User: A tyrosine sits among arginines on the beta sheet of LolB, an outer-membrane lipoprotein from Aquaspirillaceae. A 64-residue helical minibinder is modelled against that surface.

Target: MMKPLSRSLMLLCLLGLAACAQLRPVSMPVVEGQGEPTDFRLEGRLAVRADGKGYYANFDWLRRQGDDDIAILNPLGQILATLTRENGLVCLREKDRQRCADDTETLTRETLGWPLPLDNLGWWIAGQPAPGPWRPITGGFEQDGWSIKAEEPAETADGPRPRRVILTRGPQLEIRFALNAWQPTR

Starting binder: SKEEIRRMAKGLDLERITEIAKGALLILRGELPSDENENRTFDAIWALSDKEYDLLVAILRALA

This is the structural model for those sequences.
Amino acid sequence: MMKPLSRSLMLLCLLGLAACAQLRPVSMPVVEGQGEPTDFRLEGRLAVRADGKGYYANFDWLRRQGDDDIAILNPLGQILATLTRENGLVCLREKDRQRCADDTETLTRETLGWPLPLDNLGWWIAGQPAPGPWRPITGGFEQDGWSIKAEEPAETADGPRPRRVILTRGPQLEIRFALNAWQPTR
Amino acid sequence: SKEEIRRMAKGLDLERITEIAKGALLILRGELPSDENENRTFDAIWALSDKEYDLLVAILRALA
Repeated sequence: MMKPLSRSLMLLCLLGLAACAQLRPVSMPVVEGQGEPTDFRLEGRLAVRADGKGYYANFDWLRRQGDDDIAILNPLGQILATLTRENGLVCLREKDRQRCADDTETLTRETLGWPLPLDNLGWWIAGQPAPGPWRPITGGFEQDGWSIKAEEPAETADGPRPRRVILTRGPQLEIRFALNAWQPTR
Repeated sequence: SKEEIRRMAKGLDLERITEIAKGALLILRGELPSDENENRTFDAIWALSDKEYDLLVAILRALA
């Protein structure tokens, strides 16, 4: 007759521990001096709230030697847009149209309705600051006008990576990433 | 298929995930009637576990 009481006590303790964990999500530790990842494939989901409008998509990001190929997909797997960066030139293709520029944020804002901060995203998606000034905040850091909060560290072949990253820039722009898979490509 | 959805729904709240999937379908079609409904659907999709998201996608394929 001791088994049911012991299990009830363990369940009560586990509920208490879960409640504490929900109040304080685990943040990615910031470790300066790590290089930007250069060769990977990253799959995940993103949600964007920009100027009161919401966007939802899956993404598949391939980076090779600093060049990028990012597919933006609906949940059914249809490609909505592709973004490439080769030798500093960024091109965005949507259906039959292609536009190229060297300013990724302006290009994506005008074409997708929200800016993608690609220049620093390689560091930020790994939960680390890019080169240059930054400062700590509760749950993350600020850099270049953005707030970056990276959460739920998980071990990967390249060390710990966050499973969730939240970028904000002012009260009208939030980009949330849920990261499913991180794979080296070399 | 309905059999695949039933298998994937074991241990999950199929009715809740189906309601979220209906909202997601309206977002894909540009038909959701208000920003508040759209925001609730985005937040709900965001909160899904990986297994719940896989179920949502399977339901979307069946509804589309």

How are its mutants judged?

Expert: Structures and outcomes alike are computed from modelled interfaces, not measured. Each mutant is built on the current lead, initially the starting binder, and compared with it.

User: What does D35Y/Y53Q do?

Expert: Binder Asp35 grazes target Gly52, while binder Tyr53, on helix 4, rests against target Arg45 and hydrogen-bonds to Asn58. The pair is predicted to bind worse. No reliable pose emerges; losing the tyrosine's contacts may matter, but either substitution could be responsible.

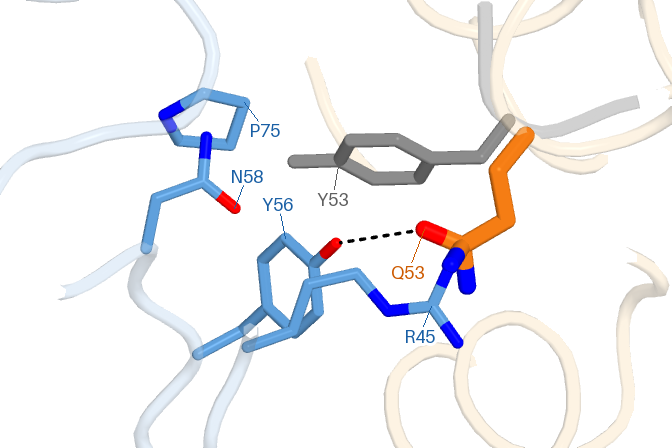
Y53Q, with the old side chain gray, the new one orange, and target Arg45, Tyr56, Asn58 and Pro75 blue. Each close-up shows one of several predicted models, with close polar atoms joined by dashes; only those that persist from model to model count as bonds in the text.

User: And Y53R alone?

Expert: This replaces the same partner of target Arg45 and Asn58, and it underperforms in silico. The mutant's placement is uncertain, but a positive charge is probably a poor substitute for an aromatic ring beside an arginine.

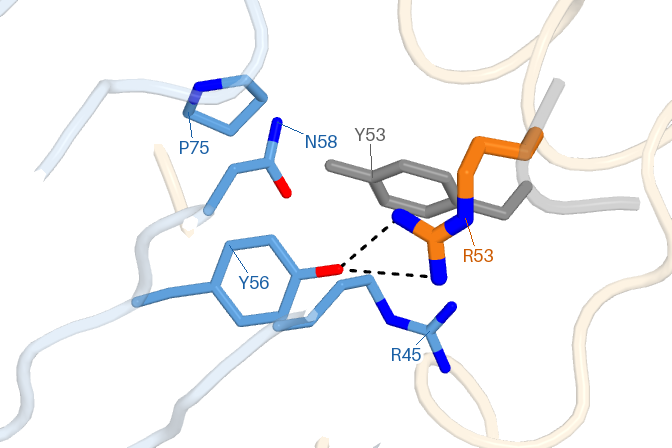
Y53R beside target Arg45, Tyr56, Asn58 and Pro75.

User: What about W46E/V57Y?

Expert: Binder Trp46, on helix 3, lies against target Arg164, Arg176, Phe177 and Ala178, with a backbone hydrogen bond to Arg164. Binder Val57 skims target Pro75. Predicted affinity decreases, with no dependable pose. Glutamate may cover too little of this patch despite its complementary charge, though V57Y could also contribute.

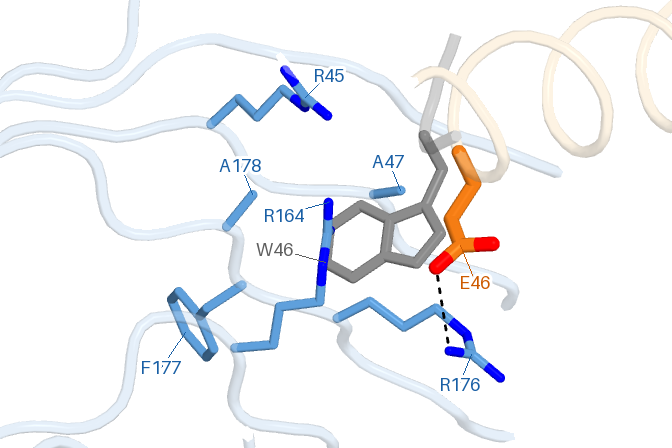
W46E among target Arg164, Arg176, Phe177 and Ala178.

User: How does F42I fare?

Expert: Binder Phe42, on helix 3, covers the target strand at Gly54, Tyr55 and Tyr56. The mutant is predicted to bind far better and becomes the current lead. Isoleucine keeps those neighbours, binder Asp35 and Glu38 gain salt bridges to target Lys53, and binder Leu28 reaches target Leu76. A hydrogen bond to target Arg49 and packing against Ala178 are lost. The smaller side chain may let the helix settle more favorably.

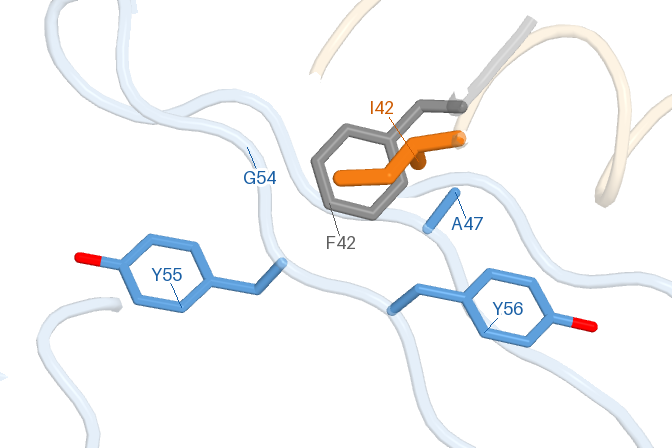
F42I against target Ala47, Gly54, Tyr55 and Tyr56.

User: What happens with A47Q/L60V?

Expert: Binder Ala47 brushes target Arg164, and binder Leu60, on helix 4, meets the target loop at Pro75 and Leu76. Together the substitutions are expected to hurt greatly. The binder cannot be placed confidently; valine may fall short of the loop, or glutamine may crowd the interface.

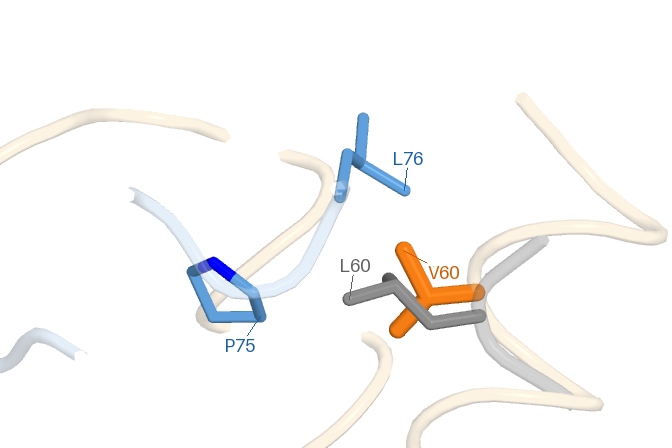
L60V near target Pro75 and Leu76.

User: And I45F/D50K?

Expert: Binder Ile45 contacts target Tyr56 and makes a backbone hydrogen bond to Arg45. Binder Asp50 forms salt bridges with target Arg45 and Arg163. Predicted affinity decreases sharply, and the new contacts are unresolved. Lysine plausibly repels those arginines, while phenylalanine may be too bulky.

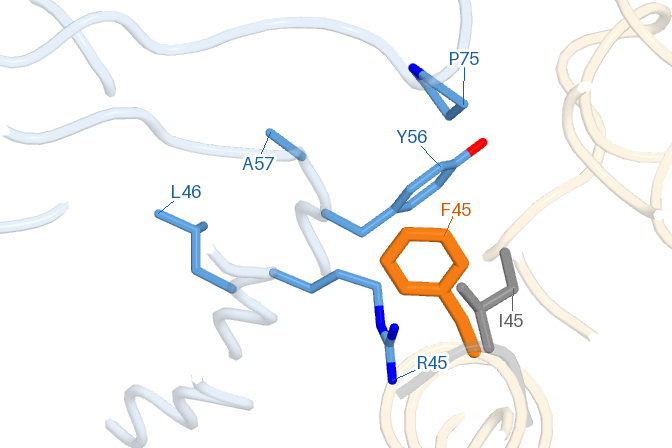
I45F with target Arg45, Leu46, Tyr56, Ala57 and Pro75.

User: What does L28I/L56M change?

Expert: Binder Leu28, on helix 2, touches target Asn74 and Leu76, whereas binder Leu56 has no consistent target partner. This mutant outperforms the current lead in silico and replaces it. Ile28 adds target Pro75, and Met56 still makes no lasting contact. Binder Trp46 shifts from target Arg164 to Arg45 and Leu46, while binder Leu48 loses its backbone hydrogen bond to target Arg45. A closer fit to the loop could explain the gain, but so could methionine's effect within the binder.

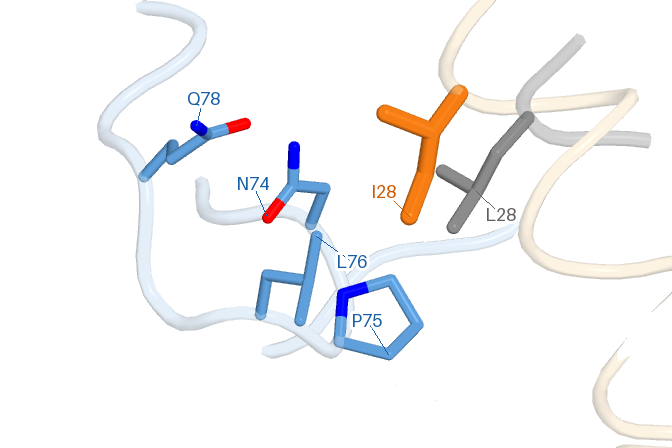
L28I beside target Asn74, Pro75, Leu76 and Gln78.

User: How about I27Y/W46F?

Expert: Binder Ile27 has no stable target contact, and binder Trp46 spans target Arg45 to Ala47 and Arg176 to Ala178. Predicted affinity increases, so both substitutions carry forward. Tyr27 leans on target Tyr56 and hydrogen-bonds to its backbone. Phe46 retains most of tryptophan's packing and also reaches Tyr56. Target Arg45 gains backbone hydrogen bonds with binder Phe46 and Leu48, and a salt bridge with Asp50. The two rings may enclose Tyr56 more fully, though their contributions cannot be separated.

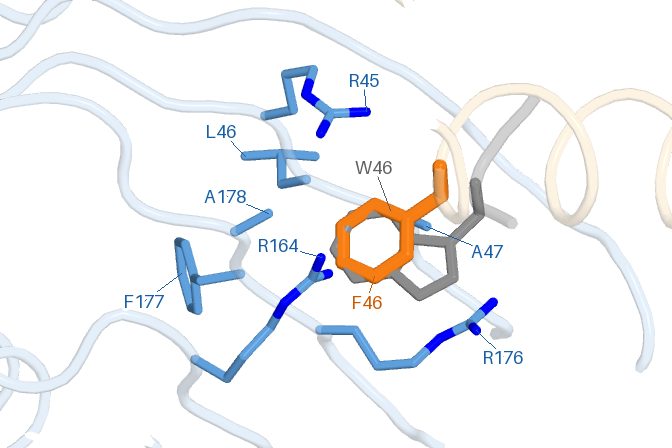
W46F among target Arg45, Leu46, Ala47, Arg176, Phe177 and Ala178.

User: What comes of N39Y/I45L?

Expert: Binder Asn39 rests on target Arg49 and hydrogen-bonds to the backbone of Gly52 and Gly54; binder Ile45 meets target Arg45 and Tyr56. The mutant is predicted to bind worse. Leu45 preserves isoleucine's contacts and Tyr39 spreads over target Gly52 to Gly54, but salt bridges from binder Glu38 to target Lys53 and binder Asp50 to target Arg45 disappear, as does binder Phe46's backbone hydrogen bond. The pair may nudge helix 3 out of position.

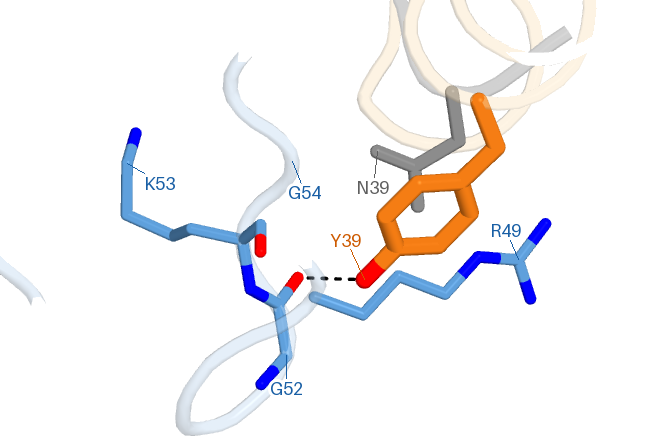
N39Y near target Arg49, Gly52, Lys53 and Gly54.

User: And R61H?

Expert: Binder Arg61 only grazes target Leu76. Predicted affinity is about the same, so the current lead stays. Histidine does settle against Leu76, but this contact seems to add little.

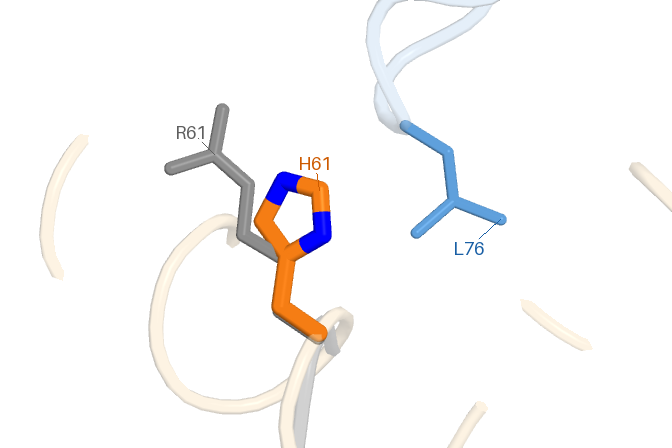
R61H next to target Leu76.

User: What does I42V/R61K do?

Expert: Binder Ile42 lies along target Gly54 to Tyr56, with binder Arg61 at the edge of target Leu76. The mutant performs comparably in silico and is not kept. Val42 holds the same contacts and adds target Ala47, while Lys61 remains marginal. Valine branches at the beta carbon like isoleucine, which may be the shape this strand suits.

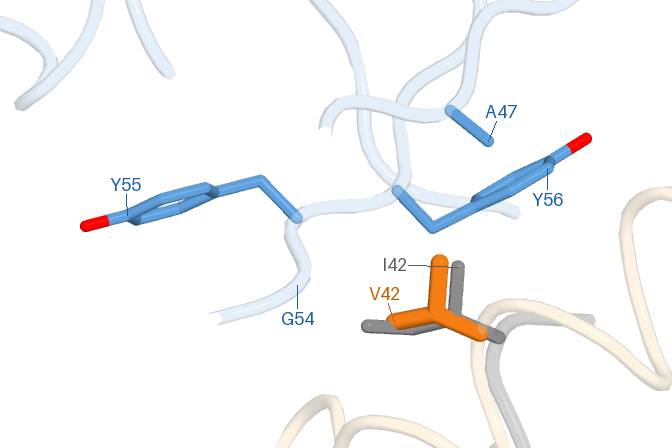
I42V against target Ala47, Gly54, Tyr55 and Tyr56.

User: How does I45L/I59L compare?

Expert: Binder Ile45 engages target Arg45 and Tyr56, and binder Ile59 has no regular target contact. Predicted binding is essentially unchanged, and the current lead stands. Both leucines behave like the residues they replace. That points to N39Y as the likelier cost in N39Y/I45L.

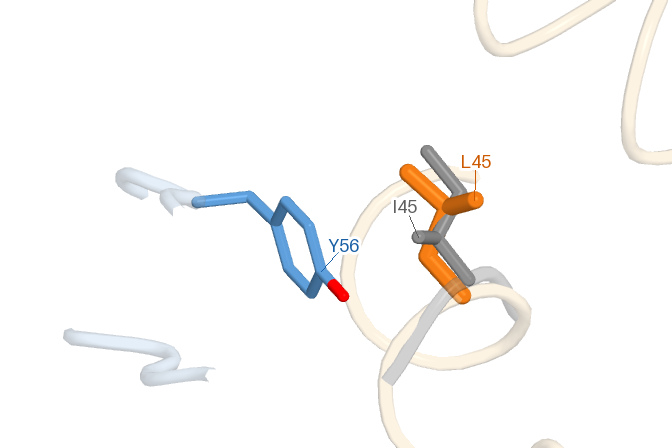
I45L beside target Tyr56.

User: What about Y53V?

Expert: Binder Tyr53 still lies against target Arg45 and bonds to Asn58. The mutant underperforms in silico by a wide margin. Valine touches Arg45 but loses the hydrogen bond, and the salt bridges to target Lys53 vanish too. Alongside the glutamine and arginine mutants, this suggests that tyrosine's ring and hydroxyl help position the whole binder.

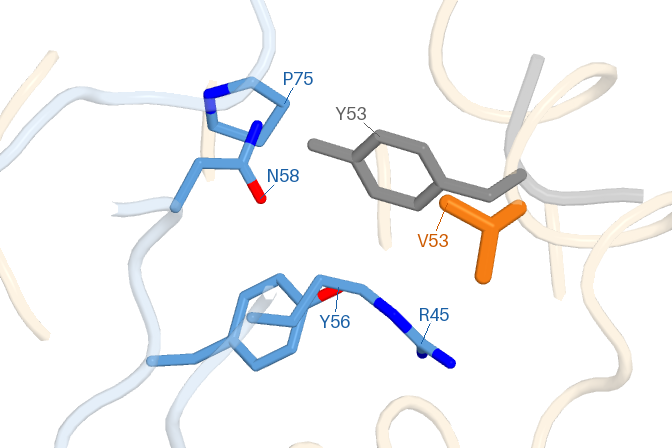
Y53V with target Arg45, Tyr56, Asn58 and Pro75.

User: And I42L/D50E?

Expert: Binder Ile42 covers target Gly54 to Tyr56, and binder Asp50 pairs with target Arg45 and Arg163. The combination is expected to hurt. Leu42 keeps the same neighbours, but Glu50 loses both salt bridges and merely brushes target Asn180. Binder Tyr27 also stops packing against target Tyr56. Glutamate may be too long, or leucine's branching less suitable.

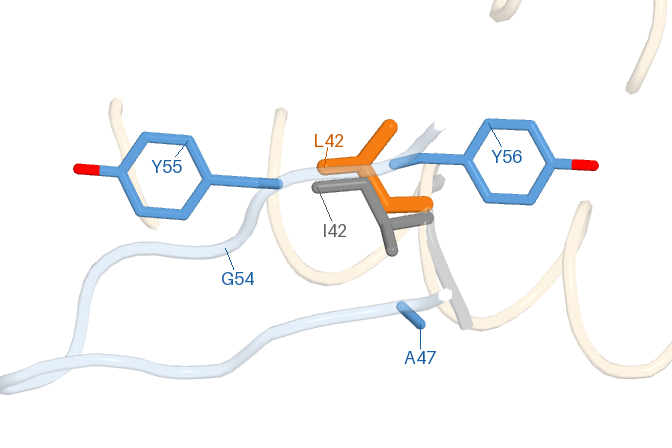
I42L against target Ala47, Gly54, Tyr55 and Tyr56.

User: What happens with L60F/R61M?

Expert: Binder Leu60 sits on target Pro75 and Leu76, and binder Arg61 skims the latter. Predicted affinity decreases. Both new residues keep those contacts, although binder Ala64 loses touch with Leu76. The contacts do not clearly explain the result.

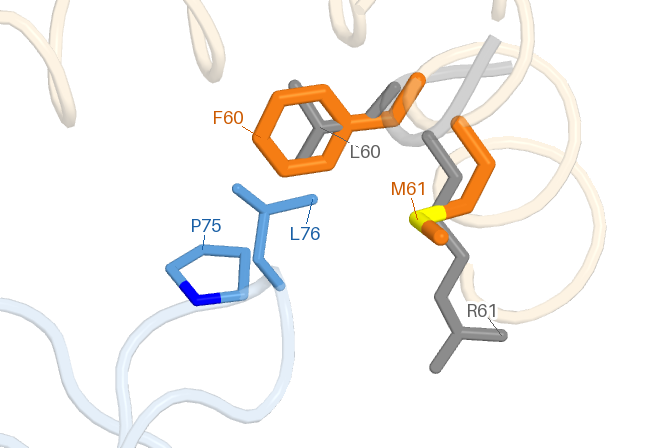
L60F/R61M near target Pro75 and Leu76.

User: Which design ranks highest overall?

Expert: The one carrying I27Y/L28I/F42I/W46F/L56M. It is predicted to bind far better than the start, with a confidently modelled interface.

Its sequence: SKEEIRRMAKGLDLERITEIAKGALLYIRGELPSDENENRTIDAIFALSDKEYDLMVAILRALA

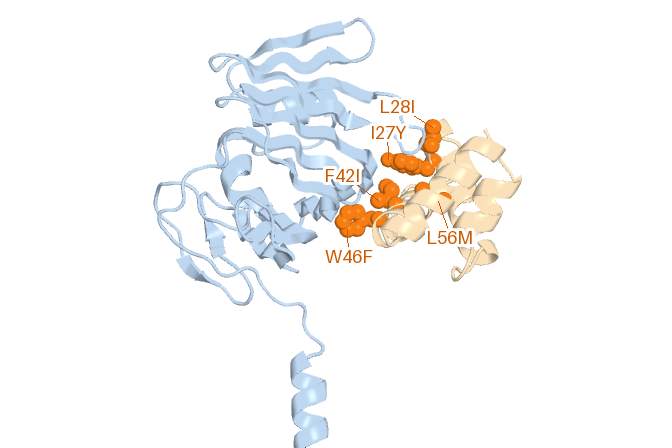
The final complex, with the target pale blue, the binder pale orange, and side chains that differ from the start as orange spheres.

User: So what does this target want from a binder?

Expert: The predictions favor hydrophobic side chains of the right size along the target's strands, especially around Tyr56. On the binder, that means isoleucine or valine at 42, isoleucine or leucine at 45, and Phe46 together with Tyr27. Binder Ile28, assessed only together with Met56, joins Leu60 in covering the target loop at Pro75 and Leu76.

Around this core, the modelled interface matches a basic surface with acids: binder Asp35 and Glu38 face target Lys53, binder Asp43 faces target Arg49 and Arg176, and binder Asp50 faces target Arg45 and Arg163. Binder Tyr53 links target Arg45 and Asn58, and binder Asn39 bonds to the target backbone. Binder position 61 appears more tolerant.

The predictions argue most directly against replacing binder Tyr53 or placing phenylalanine at 42. Less certainly, because the evidence comes from paired substitutions, they disfavor large rings at 39, 45 or 60, valine at 60, glutamate at 46, and a longer or positively charged side chain at 50.